User: The target is the effector component of the toluene-4-monooxygenase system.

Target sequence: MSTLADQALHNNNVGPIIRAGDLVEPVIETAEIDNPGKEITVEDRRAYVRIAAEGELILTRKTLEEQLGRPFNMQELEINLASFAGQIQADEDQIRFYFDKTM

Starting binder: GIKRFYFPGGEGEPPIIIIVIPEPESEDMRKALEGQIKSNLLLALKYILLIKDEKEKKRARKILKKIAKEIKREMPKASEEFKKFLEELIRFL

Co-folded model of the target and the binder:
Amino acid sequence: MSTLADQALHNNNVGPIIRAGDLVEPVIETAEIDNPGKEITVEDRRAYVRIAAEGELILTRKTLEEQLGRPFNMQELEINLASFAGQIQADEDQIRFYFDKTM
Amino acid sequence: GIKRFYFPGGEGEPPIIIIVIPEPESEDMRKALEGQIKSNLLLALKYILLIKDEKEKKRARKILKKIAKEIKREMPKASEEFKKFLEELIRFL
Repeated sequence: MSTLADQALHNNNVGPIIRAGDLVEPVIETAEIDNPGKEITVEDRRAYVRIAAEGELILTRKTLEEQLGRPFNMQELEINLASFAGQIQADEDQIRFYFDKTM
Repeated sequence: GIKRFYFPGGEGEPPIIIIVIPEPESEDMRKALEGQIKSNLLLALKYILLIKDEKEKKRARKILKKIAKEIKREMPKASEEFKKFLEELIRFL
């Protein structure tokens, strides 16, 4: 019985690494608001923050603007995106991290 | 520079997983990247375990094994835990 196979089958963590700065707290709040009922994990490494959720993590521009208190261009988030886990789908209104290749 | 590893899906389709490894600026970045890379390698392995066609599964395993070996070479200063994870993955594949 392989422990690695069990880890893989139970792994579905997706989400970004964000450079530290004034976007980090608004992004975390946005993740919680835009993904209701999901546990959002935050790994704070001082200069970089890793944010993750199981299976899907959505960040909408509307919520992010509300948390920032100003208009926001989603391309500003992409500039601060150091790396990510899973797949990405992005447009002007949101960015979505996901992985839906399950049994 | 930035290293990118592409784990493929079906023929003619875009990659299922793209592992982006920017050049680490600090120890803090390296630790965050280890977690991210591990997550992506486990997602790729999950996909492989779900493949039904044995020829496709074998090909995908070879690809992921090569990617894991290249990551090991590119991150010599990675934590011992991360290196052990890579060695276990390589051995499994």

All structures and outcomes here are computed predictions, not measurements.

What do the binder mutations p.Lys31Asp and p.Phe92Met do?

Model: They are predicted to be neutral, so the starting binder remains the current lead. Asp31 removes a positive charge beside the target's Arg45 but hardly reaches that residue. Met92 still rests against target Leu4 and Ala5, losing Ser2.

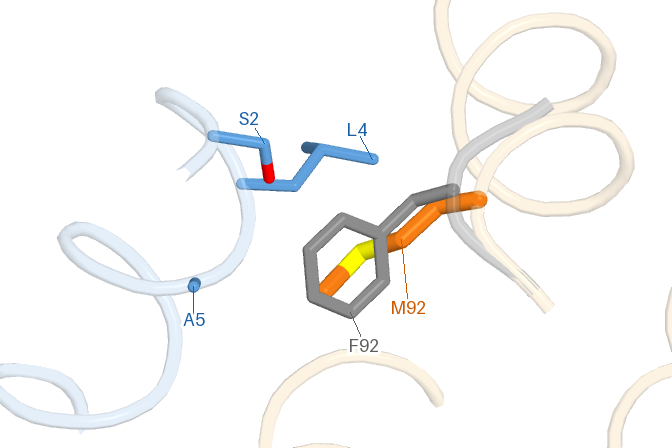
The p.Phe92Met site, with the old side chain gray, the new one orange, and target Ser2, Leu4 and Ala5 blue. Here and below, any dashes link polar atoms that lie close in one sampled model; only those that persist from model to model count as bonds in the text.

User: What about p.Lys31Trp, p.Leu33Tyr, p.Asn40Thr and p.Leu45Ile?

Model: This mutant is a poorer predicted binder. Trp31 and Tyr33 add contacts and Ile45 preserves leucine's, but the shorter Thr40 loses asparagine's hydrogen bonds to the target backbone at Phe84 and Gly86. That may outweigh the added packing.

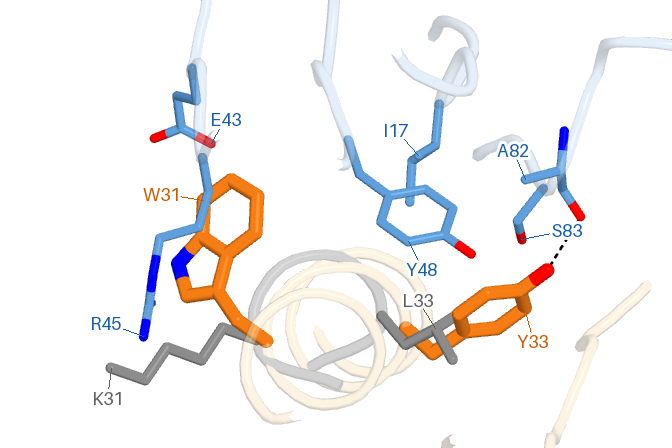
Mutations p.Lys31Trp and p.Leu33Tyr with target Glu43, Arg45, Ala82 and Ser83.

User: And p.Gly35Glu with p.Asn40Phe?

Model: They give a large predicted loss, with no reliable placement of the binder. Phenylalanine cannot supply Asn40's hydrogen bonds, and glutamate may crowd the spot where Gly35's backbone bonds to target Arg50.

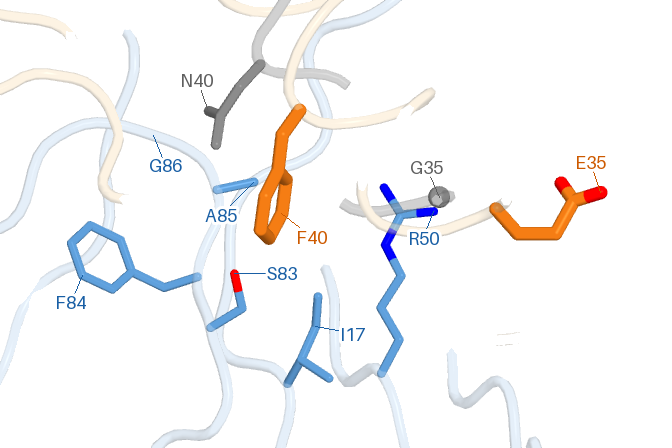
Mutations p.Asn40Phe and p.Gly35Glu with target Arg50, Phe84 and Gly86.

User: How do p.Ala32Phe and p.Gln36Phe fare?

Model: Predicted affinity is lower. Both rings lie against target Ile17 and Arg50, but Gln36's hydrogen bonds to Arg50 and the target's Gly15 backbone disappear. Extra packing seems a poor substitute for them.

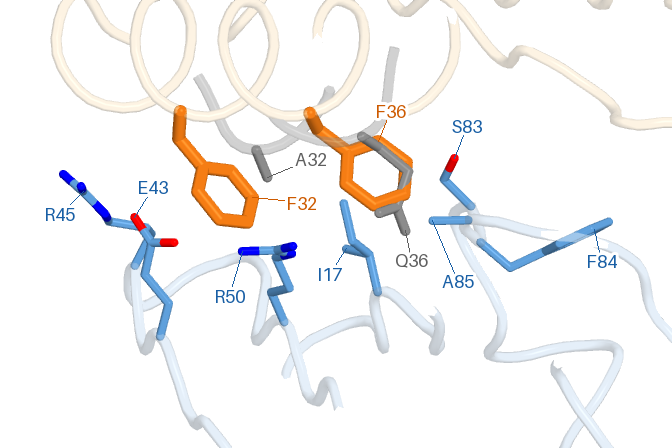
Mutations p.Gln36Phe and p.Ala32Phe with target Ile17, Arg50 and Phe84.

User: What happens with p.Glu25Phe and p.Asn40Gln?

Model: The mutant is predicted to bind more weakly. Phe25 gives up the binder loop's hydrogen bond to target Tyr48. Gln40 bonds to the target backbone at Gly86 but no longer at Phe84, perhaps because its amide extends too far.

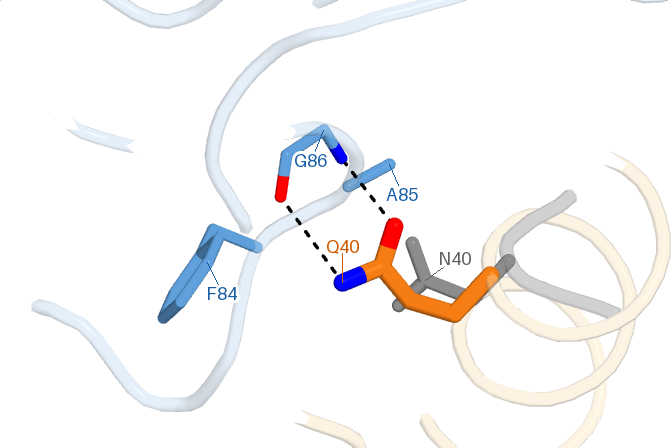
Mutation p.Asn40Gln with target Phe84, Ala85 and Gly86.

User: And p.Ile16Leu with p.Ser39Asn?

Model: This is a predicted gain and becomes the current lead. Leu16, on the binder's second strand, touches target Phe99 as isoleucine does. In the first helix, Asn39 trades serine's hydrogen bond to target Arg50 for one to the Asn13 backbone, and settles against Asn13 and Ala85. That closer fit may explain the gain, though neither mutation is tested alone.

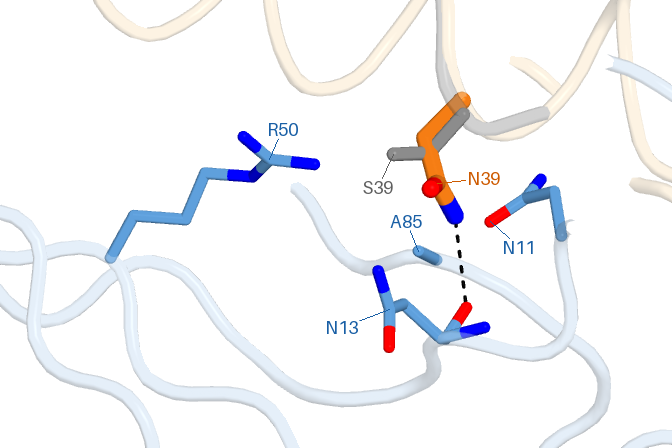
Mutation p.Ser39Asn with target Asn11, Asn13, Arg50 and Ala85.

User: What about p.Glu25Lys, p.Ser26Thr, p.Lys31Asn and p.Leu49Asn?

Model: Together they are predicted to be deleterious. Reversing Glu25's charge removes its salt bridge to target Arg19 and its hydrogen bond to Tyr48. Polar Asn49 abandons leucine's packing against target Ala5 and Leu9, while Thr26 and Asn31 offer little contact.

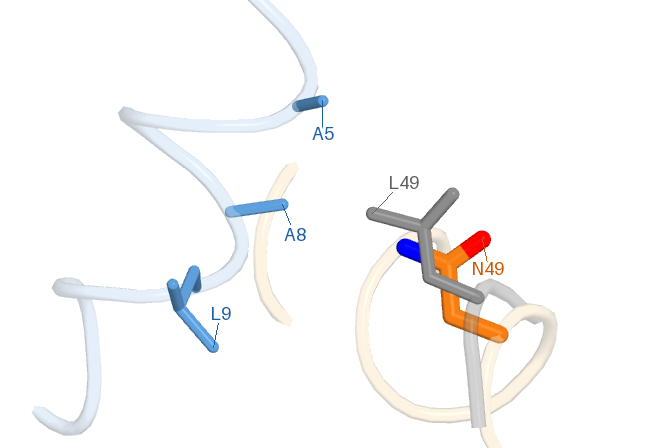
Mutation p.Leu49Asn with target Ala5, Ala8 and Leu9.

User: How about p.Leu43Phe and p.Leu49Val?

Model: Predicted affinity is far lower. Phe43 keeps leucine's neighbors and also reaches target Asn13, Val14 and Gly86, which could reflect crowding. The shorter Val49 retains target Leu9 but loses Ala5.

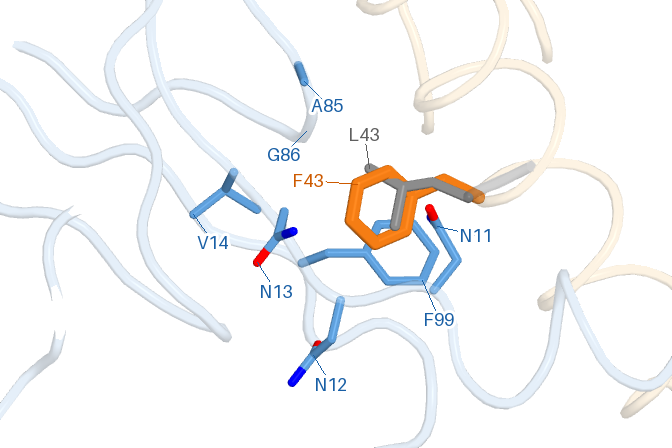
Mutation p.Leu43Phe with target Asn13, Val14, Gly86 and Phe99.

User: And p.Asp28Gly with p.Gln36Phe?

Model: That makes a much poorer predicted binder. Phe36 again forfeits glutamine's hydrogen bonds. Gly28 loses contact with target Arg45 and may loosen the binder's first helix.

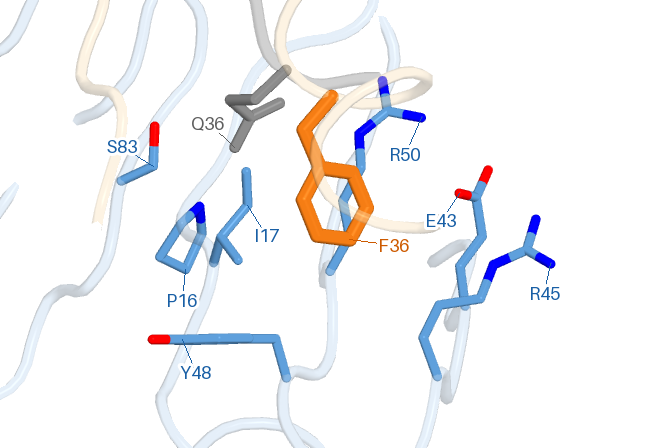
Mutation p.Gln36Phe with target Ile17, Arg45, Tyr48 and Arg50.

User: What do p.Leu16Glu, p.Leu33Val, p.Lys46His and p.Leu49Trp do?

Model: They bring a large predicted loss, and the modelled complex is too uncertain to interpret. In the current lead, Leu16 touches target Phe99, Lys46 hydrogen-bonds to target Asn11 and Asn12, and Leu49 meets the target's helix. Altered charge or bulk could disrupt any of these.

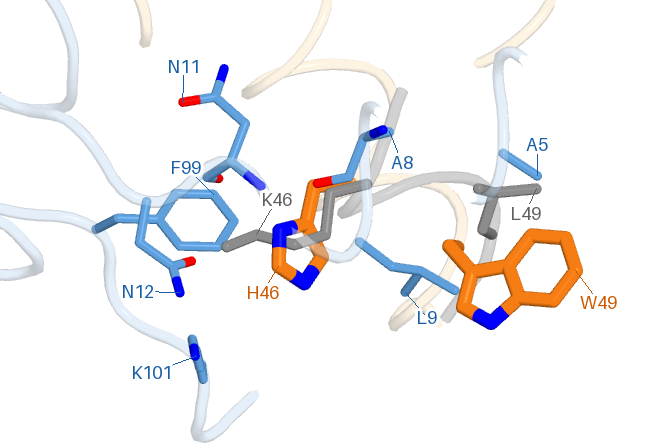
Mutations p.Lys46His and p.Leu49Trp with target Ala5, Leu9, Asn11 and Asn12.

User: What about p.Leu43Tyr and p.Leu49Met?

Model: The pair is predicted to be strongly deleterious. Met49 preserves leucine's contacts, but Tyr43 leaves target Asn11 and Asn12 for Met103 and the Asp100 backbone. Binder Leu16 and Ile17 also lose target Phe99, suggesting a shifted interface.

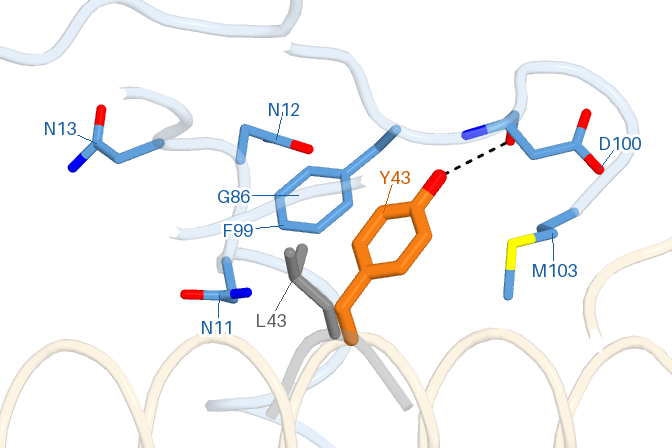
Mutation p.Leu43Tyr with target Asn11, Phe99, Asp100 and Met103.

User: And p.Gly9Leu with p.Leu50Tyr?

Model: This mutant is predicted to bind more tightly and becomes the current lead. Where glycine makes no lasting contact, binder Leu9 reaches from its loop to target Gln87, Phe99 and Lys101, and nearby binder Glu13 gains a salt bridge to Lys101. Tyr50 exchanges target Met103 for Leu9 and Thr102. The newly engaged loop plausibly helps.

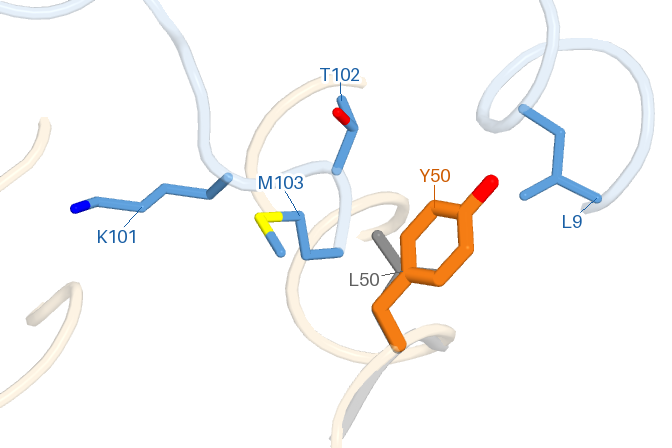
Mutation p.Leu50Tyr with target Leu9, Thr102 and Met103.

User: How do p.Asn39His, p.Leu43Val, p.Leu49Phe and p.Glu88Asp fare?

Model: Predicted affinity is much lower. His39 forms new hydrogen bonds to target Asn11 and Arg50 but loses the one to Asn13's backbone. Val43 no longer reaches target Asn11 or Asn12, and Asp88 only grazes target Leu4. Phe49's added contact with target Ala8 apparently cannot compensate.

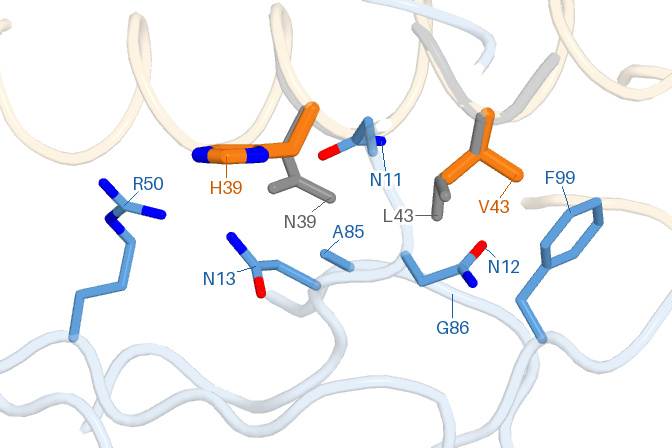
Mutations p.Asn39His and p.Leu43Val with target Asn11, Asn13, Arg50 and Phe99.

User: What about p.Ala60Val and p.Glu81Lys?

Model: Predicted affinity is essentially unchanged, and the current lead stays. These positions, in the binder's second and third helices, make no persistent contact with the target before or after.

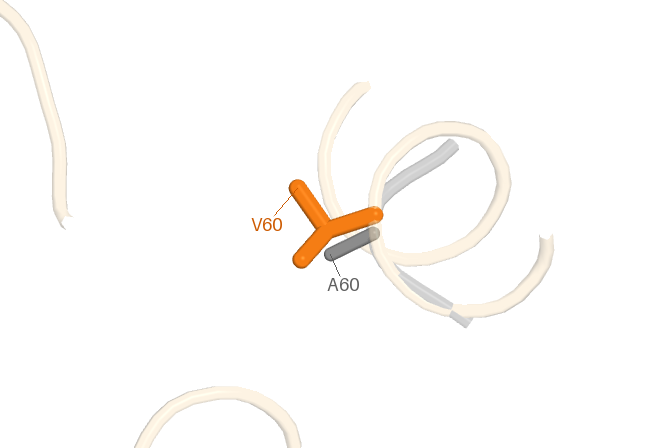
Mutation p.Ala60Val, with no target residue near enough to draw.

User: And p.Leu9Glu, p.Glu13Gln, p.Asp28Glu and p.Asn40Arg?

Model: The mutant is predicted to bind far more weakly, and no dependable bound structure emerges. Possible causes include a charge replacing binder Leu9's packing, loss of Glu13's salt bridge, and arginine's bulk where Asn40 meets the target backbone.

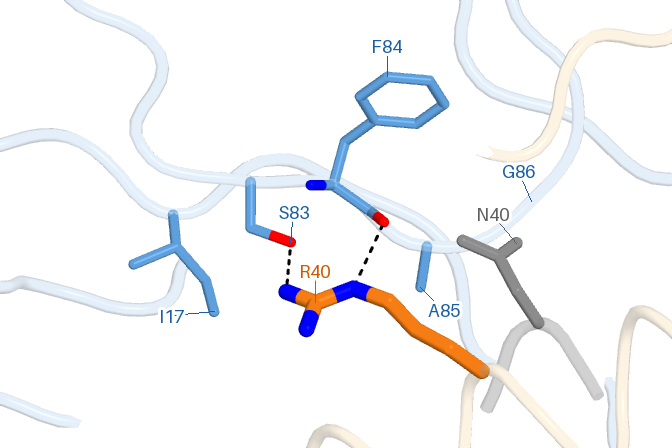
Mutation p.Asn40Arg with target Phe84, Ala85 and Gly86.

User: What happens with p.Pro14Asn, p.Lys31Glu, p.Leu42His and p.Tyr50Leu?

Model: They are predicted to be beneficial, making this mutant the current lead. Asn14 keeps the backbone hydrogen bond to target Gln87 and adds a bond to Tyr98. Glu31 replaces a like-charge pairing with a salt bridge to target Arg45, which the shorter Asp31 hardly reaches. His42 loses target Gln7 but hydrogen-bonds to Asn11, and the restored Leu50 lies against target Thr102 and Met103. No single mutation can take the credit.

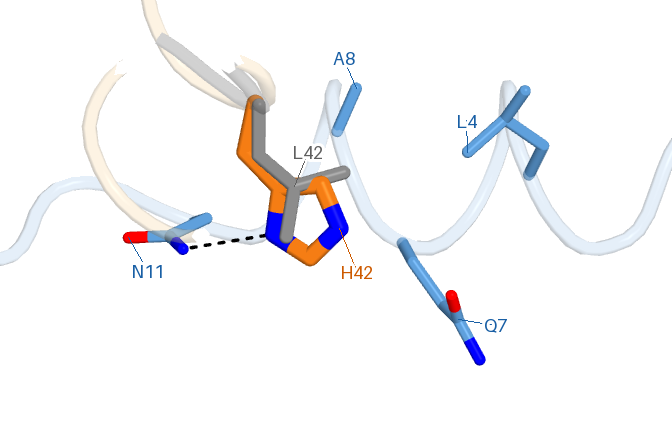
Mutation p.Leu42His with target Gln7, Ala8 and Asn11.

User: And p.Ala32Lys with p.Leu43Tyr?

Model: The result is a large predicted loss. Lys32 gains contacts, including target Ile17, Tyr48 and Arg50, and Tyr43 keeps target Phe99, while binder Asn39 loses its bond to target Asn13. These contacts do not clearly explain so large a drop.

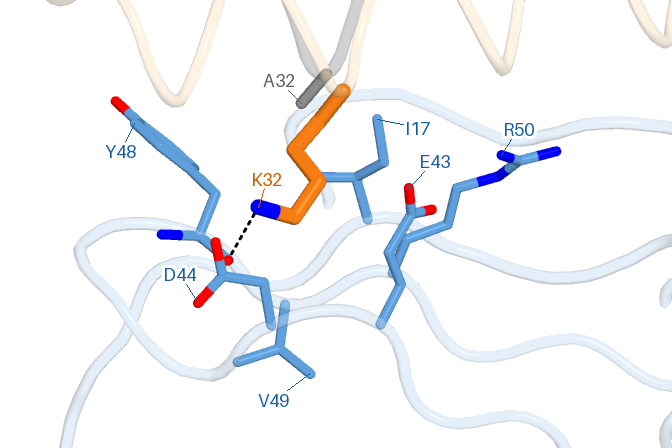
Mutation p.Ala32Lys with target Ile17, Glu43, Tyr48 and Arg50.

User: Which design is best overall, and what does this target want?

Model: The current lead is best, a far better predicted binder than the start, with a confidently modelled interface. It carries p.Gly9Leu, p.Pro14Asn, p.Ile16Leu, p.Lys31Glu, p.Ser39Asn and p.Leu42His.

Final binder: GIKRFYFPLGEGENPLIIIVIPEPESEDMREALEGQIKNNLHLALKYILLIKDEKEKKRARKILKKIAKEIKREMPKASEEFKKFLEELIRFL

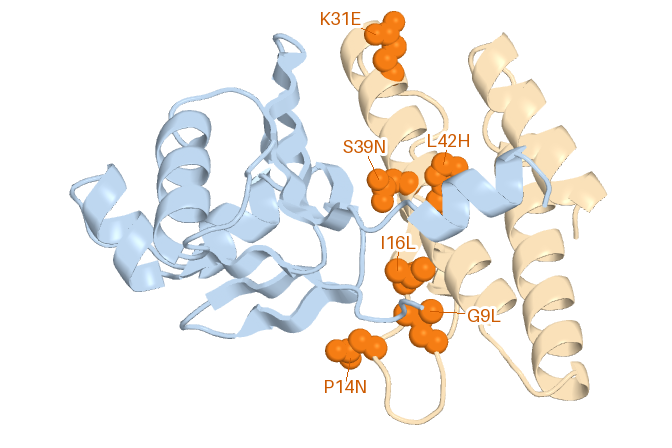
The whole final complex, with the target pale blue, the binder pale orange and side chains that differ from the start as orange spheres.

The predictions favor amides at binder Gln36, Asn39 and Asn40, which hydrogen-bond to the backbone of the target's strands, with His42 and Lys46 bonding nearby. They also favor nonpolar cover: binder Leu45, Leu49, Phe85, Leu89 and Phe92 against the target's N-terminal helix, and binder Leu9, Leu16 and Leu43 around target Phe99. At the edges, binder Glu13, Glu25 and Glu31 pair with target Lys101, Arg19 and Arg45, respectively.

The predictions argue against replacing binder Asn40, Leu43 or Leu49, putting phenylalanine at position 36, or removing Glu25's charge. Every mutant with such a change is a predicted loss, although each also carries other mutations, so the individual preferences are inferred.